# Tuning a nanobody against a putative bacterial acetyltransferase

The starting design was a 123-residue nanobody, a single antibody domain, modelled against a putative acetyltransferase from bacteria. Every structure and every effect on binding described here came from computational prediction, not from measurement.

Target sequence: MPFRNVGGRFAKRFRKIREGLADAAPSWVTRLPSHALRIRLYRWLGAEIGPHTSIHKGCRFYNIKRLRIGSHCVVNADVILDAREGLWIGENVSISEQAAIYTQEHDLDDPRFGVRGDPVRIEDYVFIGARAMILPGRTIGKGAAVAAGAVVVHDVAPYEVVAGIPARRIRERSKDLQYTMEYRRMFY

Starting nanobody: QVQLVESGGGLVQAGGSLRLSCAASGRTIRYFSIAWFRQAPGKEREFVAAVTGLGNIKYADSVKGRFTISRDNAKNTVFLQMNSLKPEDTAVYYCAADEFITDRDEYSEAEYWGQGTQVTVSS

Modelled complex:
Amino acid sequence: MPFRNVGGRFAKRFRKIREGLADAAPSWVTRLPSHALRIRLYRWLGAEIGPHTSIHKGCRFYNIKRLRIGSHCVVNADVILDAREGLWIGENVSISEQAAIYTQEHDLDDPRFGVRGDPVRIEDYVFIGARAMILPGRTIGKGAAVAAGAVVVHDVAPYEVVAGIPARRIRERSKDLQYTMEYRRMFY
Amino acid sequence: QVQLVESGGGLVQAGGSLRLSCAASGRTIRYFSIAWFRQAPGKEREFVAAVTGLGNIKYADSVKGRFTISRDNAKNTVFLQMNSLKPEDTAVYYCAADEFITDRDEYSEAEYWGQGTQVTVSS
């Protein structure tokens, strides 16, 4: 073993330990009252989180090290963020309370009931309504809106508003989206 | 799948500049972290610089202040501007891409690699 690789091998070992602790640690971390501390710990666990993004209390994470969230996002309370196959969230995205985003599912046609999955990609300015569910492998296009309670089983086009179970297009959203979200409370 | 092609290498005198390009095809690099590595003869491949899909940048200490990495998602390309080149910068430069790696120690395990471009800095 080359002398130069010793530090890299130890760093890989620490990453494996951190990965093994990810699901065991997040529930008590997600209930900490300090938002700043929660974000710092999420970043330490491997999430990439842009500036001015808030993640409210009670969110549940699967494989947080594959979670990427841009700037100025708001993830409200008790959201499920399943990043097992990778979860990419752009900028100025709002995810309402109790929404669930999954990247893995069982394959109903696998004789052994195996697992399958694909990344989910949520583009800039997307709104995801309360208790909406996003199934594995979906891309939610820039500016799209997912109504409360919807179950998204197909990709959503940019600026498309979808609703229902299964979610279907109901209209187009305004394309003049100039807002920048910023949450300023210390405890939430 | 993603294919990466490096370009811009060549021979340059010490103190000179070169700009490397890493052009991607097959998929947009919007979601990818892109890293540059280099390998001199008889040495292990070493990390040079990386930029994530969210724009976070890291440099090796040996190149900080001299090299600048940037990405242009519209051109599906990442650039490495190399200024104040030294003979010890002589190496084959490789680009690597992975969707979810952000730690410099993990980029050696990136999913996609280019074939490399030779940079030679003469005294």
């Amino acid at each position: 073993m080359p002398f130069r690789n010793v530090g890299g091998r130890f760093a890989k070992r620490f990453r494996k330990i951190r990965e093994g602790l990810a699901d065991a640690a997040p529930s008590w971390v997600t209930r900490l009252p300090s938002h700043a501390l929660r974000i710092r710990l999420y970043r330490w666990l491997g999430a990439e989180i842009g500036p001015h993004t808030s993640i409210h209390k009670g969110c549940r994470f699967y494989n947080i090290k594959r979670l990427r969230i841009g700037s100025h996002c708001v993830v409200n309370a008790d959201v499920i963020l399943d990043a097992r196959e990778g979860l990419w969230i752009g900028e100025n995205v709002s995810i309402s309370e109790q929404a669930a985003i999954y990247t893995q599912e069982h394959d109903l046609d696998d004789p052994r009931f195996g697992v399958r999955g694909d990344p989910v990609r949520i583009e800039d300015y997307v709104f995801i309504g309360a208790r909406a569910m996003i199934l594995p492998g979906r891309t939610i296009g820039k500016g799209a809106a997912v109504a409360a309670g919807a179950v998204v089983v197909h990709d959503v086009a940019p600026y498309e508003v979808v609703a229902g179970i299964p979610a279907r297009r109901i209209r187009e959203r305004s394309k003049d989206l100039q807002y920048t979200m910023e949450y300023r409370r210390m405890f939430y | 799948q993603v294919q990466l092609v490096e370009s811009g290498g060549g021979l340059v005198q010490a103190g000179g500049s070169l700009r490397l390009s890493c052009a991607a095809s097959g998929r947009t690099i919007r979601y990818f972290s892109i890293a540059w590595f280099r390998q001199a003869p008889g040495k292990e491949r070493e990390f040079v610089a990386a930029v994530t899909g969210l724009g976070n940048i890291k440099y090796a200490d040996s190149v900080k202040g001299r090299f600048t990495i940037s990405r242009d998602n519209a051109k599906n390309t990442v650039f490495l501007q190399m200024n104040s080149l030294k003979p010890e910068d002589t190496a084959v430069y490789y680009c690597a891409a992975d969707e979810f790696i952000t730690d410099r120690d993990e980029y050696s395990e990136a999913e996609y690699w280019g074939q490399g471009t030779q940079v030679t800095v003469s005294s």

Residues are numbered sequentially along each chain, without an antibody numbering scheme. All three binding loops of the nanobody met the target. In CDR1, Arg30 and Tyr31 lay against the target's Trp88 and nearby charged residues. In CDR2, Thr52 and Asn56 hydrogen-bonded to the target's Glu48, while Leu54 rested on the neighbouring surface. In CDR3, Glu99 formed a salt bridge with the target's Arg121, and Phe100 lay beside its Arg66 and Arg68.

Each variant was built on the running best, initially this design, and compared with it.

## 1. Position 30

The first variant had methionine in place of Arg30, which packed against the target's Trp88 and formed salt bridges with its Glu123 and Asp124. The modelled interface deteriorated sharply, and the mutation was dropped. No reliable binding arrangement emerged. Methionine is long and flexible but uncharged, so losing the salt bridges was a likely cause.

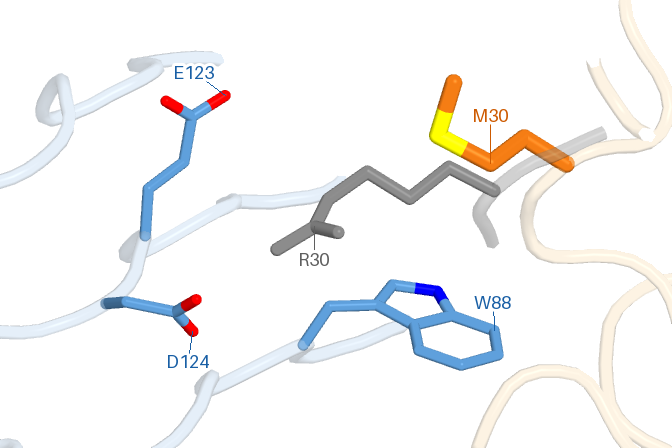
Methionine (orange) in place of Arg30 (gray), with the target's Trp88, Glu123 and Asp124 (blue). In every panel, a dashed line is a polar contact in that particular model; the text goes by what most predictions agree on, which may be fewer bonds.

## 2. Position 54

Next came lysine in place of Leu54, whose side chain rested on the target's Glu48, Ile69, Gly70 and Trp88. This was predicted to impair binding severely, so leucine stayed. The variant could not be placed on the target with confidence. Even with Glu48 nearby, a charged group was probably costly to bury against this partly nonpolar patch.

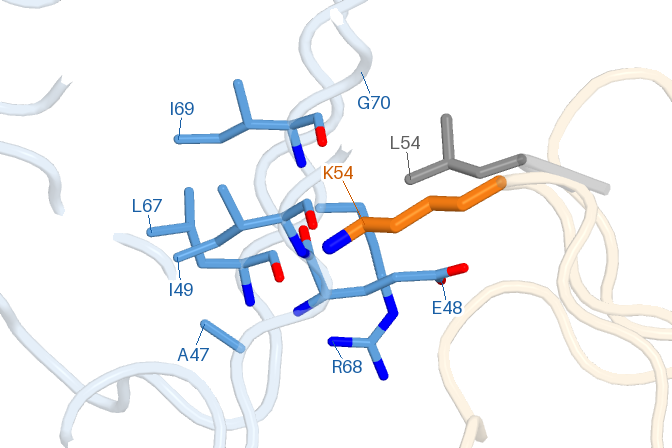
Lysine in place of Leu54, overlaid on the earlier pose near the target's Glu48, Arg68, Ile69 and Gly70.

## 3. Position 100

This variant carried aspartate in place of Phe100, which packed against the target's Arg66, Arg68 and Gly86 and hydrogen-bonded through its backbone to Arg68. Predicted binding was essentially unchanged, and the running best kept phenylalanine. The nanobody shifted, and Asp100 formed a salt bridge with the target's Arg66. That charge pair may have compensated for the lost packing.

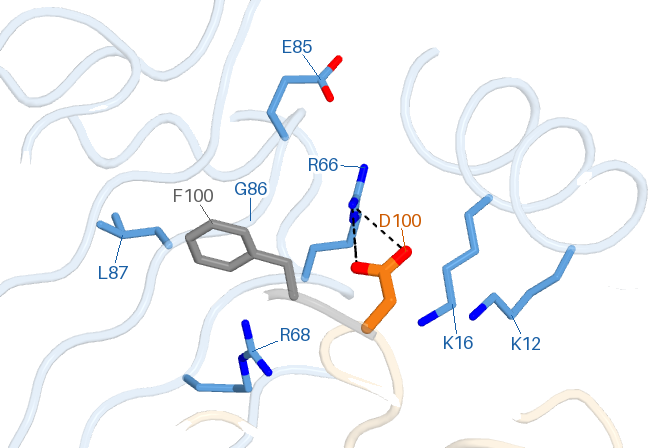
Aspartate in place of Phe100, near the target's Arg66, Arg68, Gly86 and Leu87.

## 4. Position 30

Valine was tried in place of Arg30, the partner of the target's Trp88, Glu123 and Asp124. The modelled interface deteriorated greatly, and arginine was retained. The prediction offered no dependable pose. Valine, like methionine, cannot pair with acidic side chains, which again suggested that the salt bridges mattered.

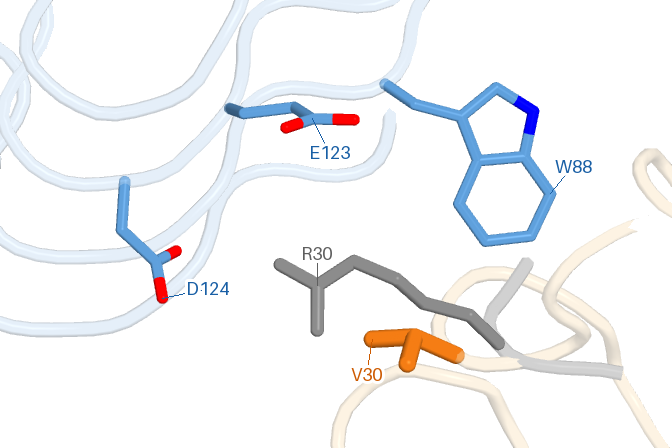
Valine in place of Arg30, with the target's Trp88, Glu123 and Asp124.

## 5. Position 52

Here isoleucine stood in place of Thr52, which both touched and hydrogen-bonded to the target's Glu48. A large impairment of binding was predicted, and the variant was set aside. Its position on the target was uncertain. Isoleucine shares threonine's branched shape but is larger and lacks the hydroxyl, so it plausibly crowded Glu48 while depriving it of a hydrogen bond.

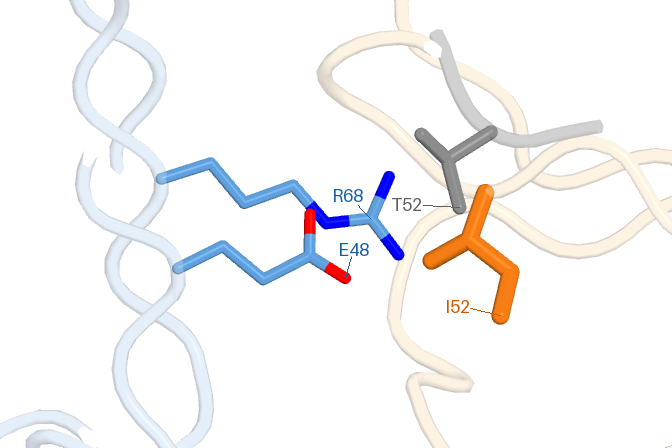
Isoleucine in place of Thr52, beside the target's Glu48 and Arg68.

## 6. Positions 30 and 52

Two mutations came together: lysine in place of Arg30 and glutamine in place of Thr52. The original residues engaged the target's Trp88, Glu123 and Asp124, and its Glu48, respectively. The modelled interface deteriorated drastically, and neither mutation was kept.

No trustworthy pose remained. Lysine preserves the charge but lacks arginine's flat, forked tip, while glutamine can hydrogen-bond but is longer than threonine. Either difference, or both, could have been responsible.

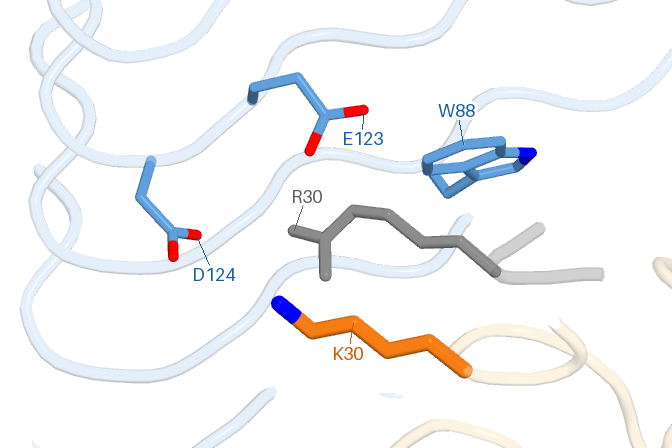
Lysine in place of Arg30, with the target's Trp88, Glu123 and Asp124.

## 7. Position 54

The next variant had phenylalanine in place of Leu54, which lay on the target's Glu48, Ile69, Gly70 and Trp88. The modelled interface improved, making this the running best.

Phe54 kept those contacts and also reached the target's Arg68 and Gly90, while the nanobody's Phe100 gained packing against the target's Leu87. A broad, uncharged ring probably covered this patch more fully, since glycines leave room for a flat side chain to approach the backbone.

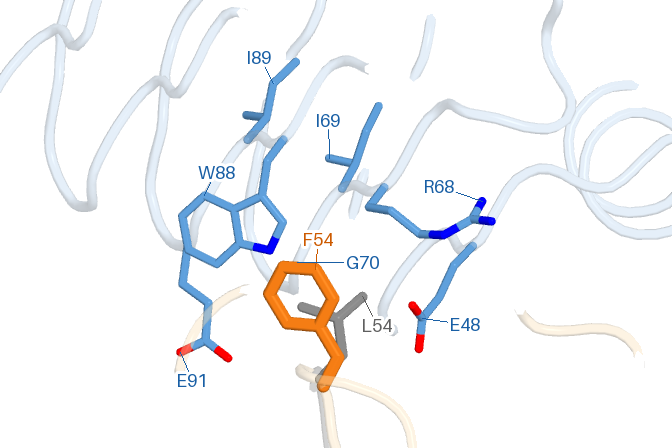
Phenylalanine in place of Leu54, among the target's Glu48, Arg68, Ile69, Gly70 and Trp88.

## 8. Positions 98 and 101

This variant combined glutamate in place of Asp98 with valine in place of Ile101. Asp98 had no consistent target contact, and Ile101 only grazed the target's Arg68. The pair was predicted to improve binding, and both were carried forward.

The nanobody shifted, yet Glu98 still had no lasting contact and Val101 only brushed Arg68. These contacts did not explain the gain, and neither mutation could be credited alone.

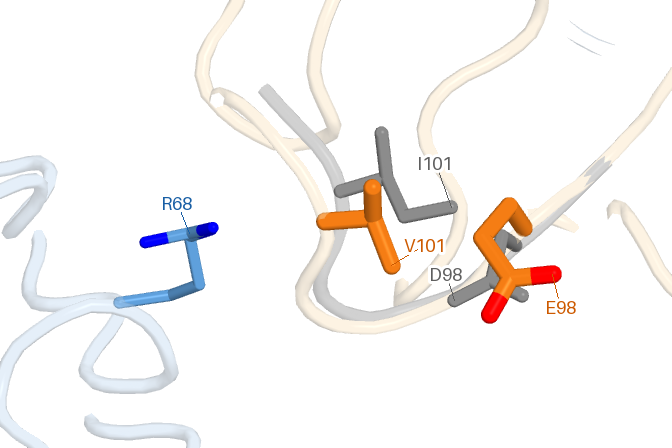
Valine in place of Ile101 and glutamate in place of Asp98, with the target's Arg68.

## 9. Positions 54 and 108

Leucine in place of Phe54 was paired with glutamate in place of Ser108. Phe54 covered the target patch around Ile69 and Trp88, whereas Ser108 scarcely touched the target's Pro2. The modelled interface deteriorated, so the running best stood.

In a shifted pose, Leu54 kept most of the ring's contacts but lost the target's Gly90. The nanobody's Asn56 gained packing on the target's Glu48, and Glu108 made no regular contact. Reduced coverage at position 54 was a plausible cause, though this pair alone could not establish it.

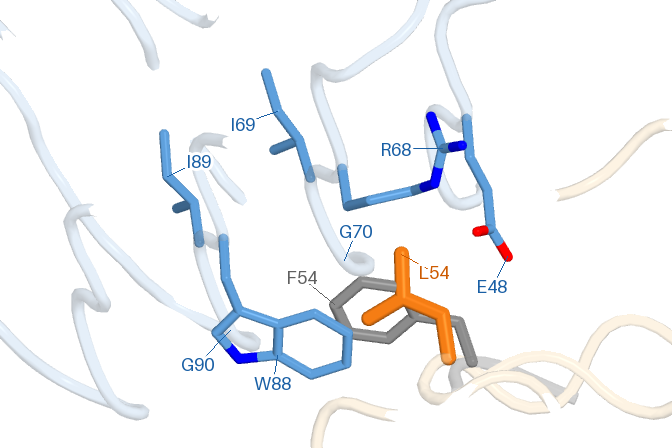
Leucine in place of Phe54, with the target's Glu48, Ile69, Gly70, Trp88 and Gly90.

## 10. Position 108

Glutamate in place of Ser108, which skimmed the target's Pro2, was then tested alone. The modelled interface held about level, and serine stayed. Glu108 again found no stable partner on the target, which pointed to the leucine as the likely source of the previous variant's loss.

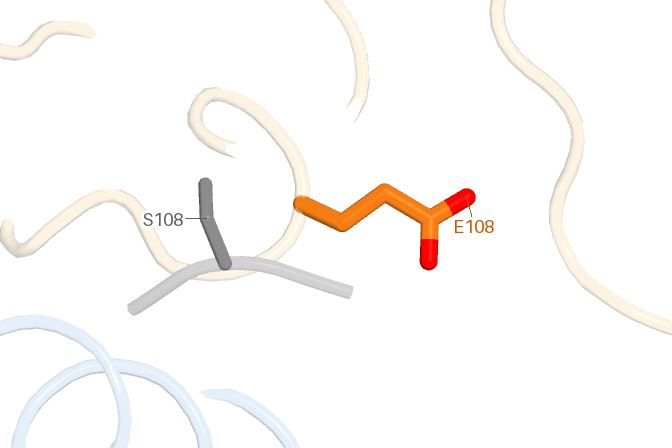
Glutamate in place of Ser108, with the earlier nanobody overlaid on the new pose and no target residue close enough to draw.

## 11. Positions 54 and 104

Leucine in place of Phe54 was now combined with proline in place of Arg104. The ring packed around the target's Ile69 and Trp88, while Arg104 had no persistent target contact. This combination was predicted to impair binding and was discarded.

The pose moved, Leu54 again fell short of the target's Gly90, and Pro104 stayed out of regular contact. The nanobody's Glu106 gained a salt bridge with the target's Lys65, evidently without making up the loss. The result fitted a preference for phenylalanine, although proline may also have constrained CDR3.

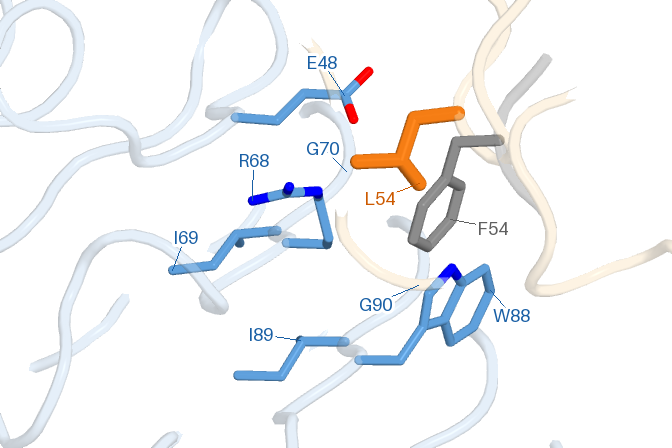
Leucine in place of Phe54, beside the target's Glu48, Arg68, Ile69, Trp88 and Gly90.

## 12. Positions 107 and 111

This variant had leucine in place of Tyr107 and lysine in place of Glu111, two CDR3 residues without sustained target contacts. The modelled interface improved, and both mutations joined the running best.

Neither new side chain engaged the target steadily. Instead, the nanobody's Val101 now packed against the target's Arg66, and its Glu106 formed a salt bridge with the same arginine. The pair may have acted indirectly by changing how the loop sat, but their separate contributions were unknown.

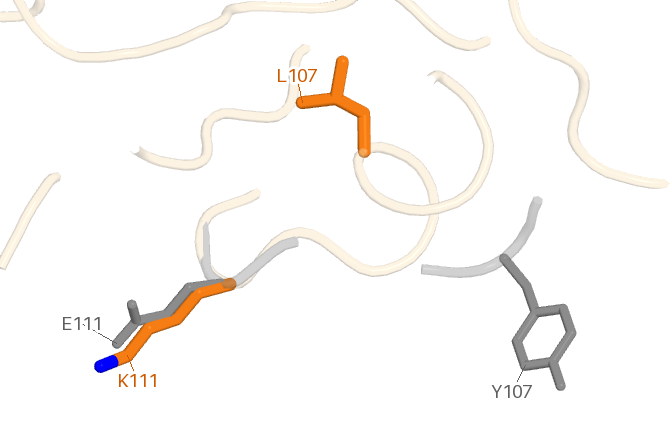
Leucine in place of Tyr107 and lysine in place of Glu111, with the earlier nanobody overlaid on the new pose and no target residue near enough to show.

## 13. Position 31

Arginine was introduced in place of Tyr31, which packed against the target's Trp88, Arg121 and Glu123 and hydrogen-bonded to Glu123. Binding was predicted to be impaired, so tyrosine remained.

Arg31 still packed on Trp88 and Arg121 and formed a salt bridge with Glu123, but it brought a positive charge close to Arg121. The nanobody's Arg30 also lost its contacts with the target's Trp88 and Asp124. Repulsion and a disturbed neighbour probably outweighed the new salt bridge.

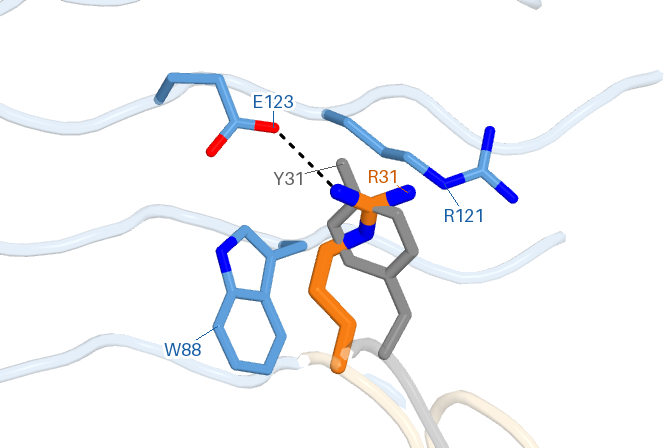
Arginine in place of Tyr31, with the target's Trp88, Arg121 and Glu123.

## 14. Position 31

Aspartate was then tried in place of Tyr31, removing the ring that lay against the target's Trp88, Arg121 and Glu123. The modelled interface deteriorated severely, and the mutation was rejected. No convincing pose was found. Aspartate offers little packing surface and could repel Glu123. With both charges faring poorly, this mixed-charge site seemed to favor a neutral, hydrogen-bonding ring.

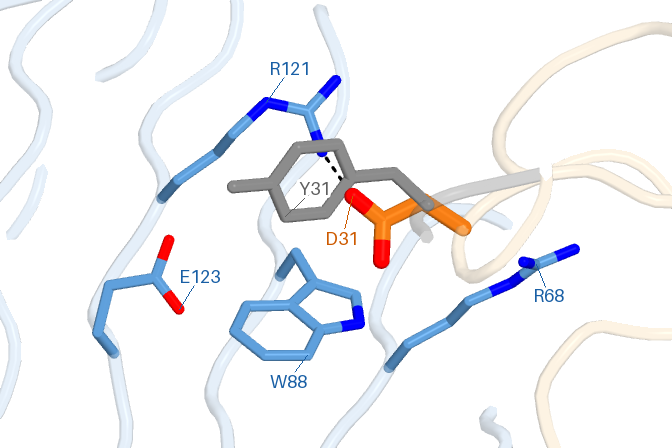
Aspartate in place of Tyr31, near the target's Arg68, Trp88, Arg121 and Glu123.

## 15. Positions 54 and 103

Serine in place of Phe54 came with glutamate in place of Asp103. Phe54 spanned the target patch around Ile69 and Trp88, and Asp103 had no consistent target contact. The variant was predicted to impair binding greatly, leaving the running best unchanged. It could not be positioned reliably. Small, polar serine probably left the patch uncovered, although a contribution from Glu103 could not be excluded.

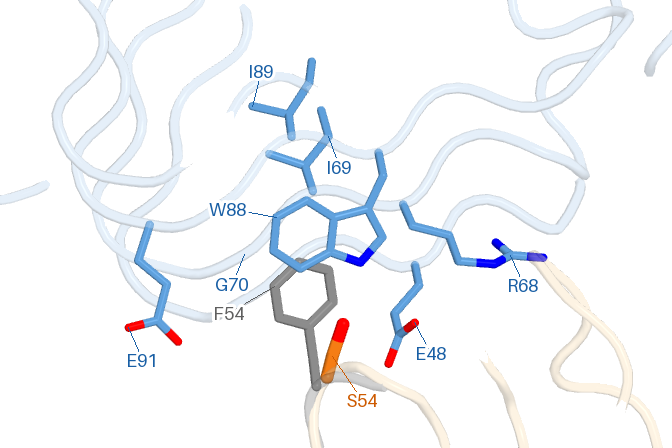
Serine in place of Phe54, overlaid on the earlier pose among the target's Glu48, Arg68, Ile69, Gly70 and Trp88.

## What the predictions favor

The best design overall was variant 12, carrying Phe54, Glu98, Val101, Leu107 and Lys111. Its interface was predicted with confidence and was greatly improved over the start.

Final nanobody: QVQLVESGGGLVQAGGSLRLSCAASGRTIRYFSIAWFRQAPGKEREFVAAVTGFGNIKYADSVKGRFTISRDNAKNTVFLQMNSLKPEDTAVYYCAAEEFVTDRDELSEAKYWGQGTQVTVSS

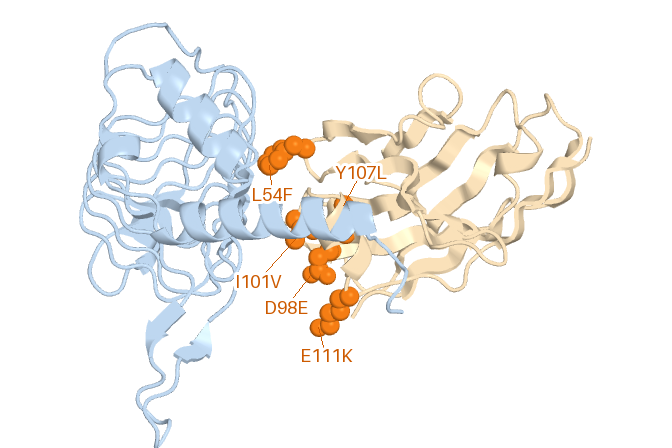
The whole final complex, with the target pale blue, the nanobody pale orange and the side chains that differ from the start as orange spheres.

The predictions favored a binder that surrounded the target's Trp88 with broad side chains and paired with the charges nearby. Nanobody position 54 did best with a large, uncharged aromatic ring. Position 30 favored arginine, reaching the target's Glu123 and Asp124, and position 31 favored tyrosine, lying against its Arg121 and Glu123. Position 52 suited threonine, a small hydrogen-bond donor for the target's Glu48.

CDR3 appeared more tolerant. Position 100 accepted either aromatic packing or an acidic partner for the target's Arg66, and the final design paired its Glu99 and Glu106 with the target's Arg121 and Arg66, respectively. Paired mutations with little direct contact also helped in this loop.

The changes to avoid, according to the predictions, were removing the charge at position 30, adding either charge at 31, putting a larger nonpolar residue at 52, and using a charged or smaller side chain at 54.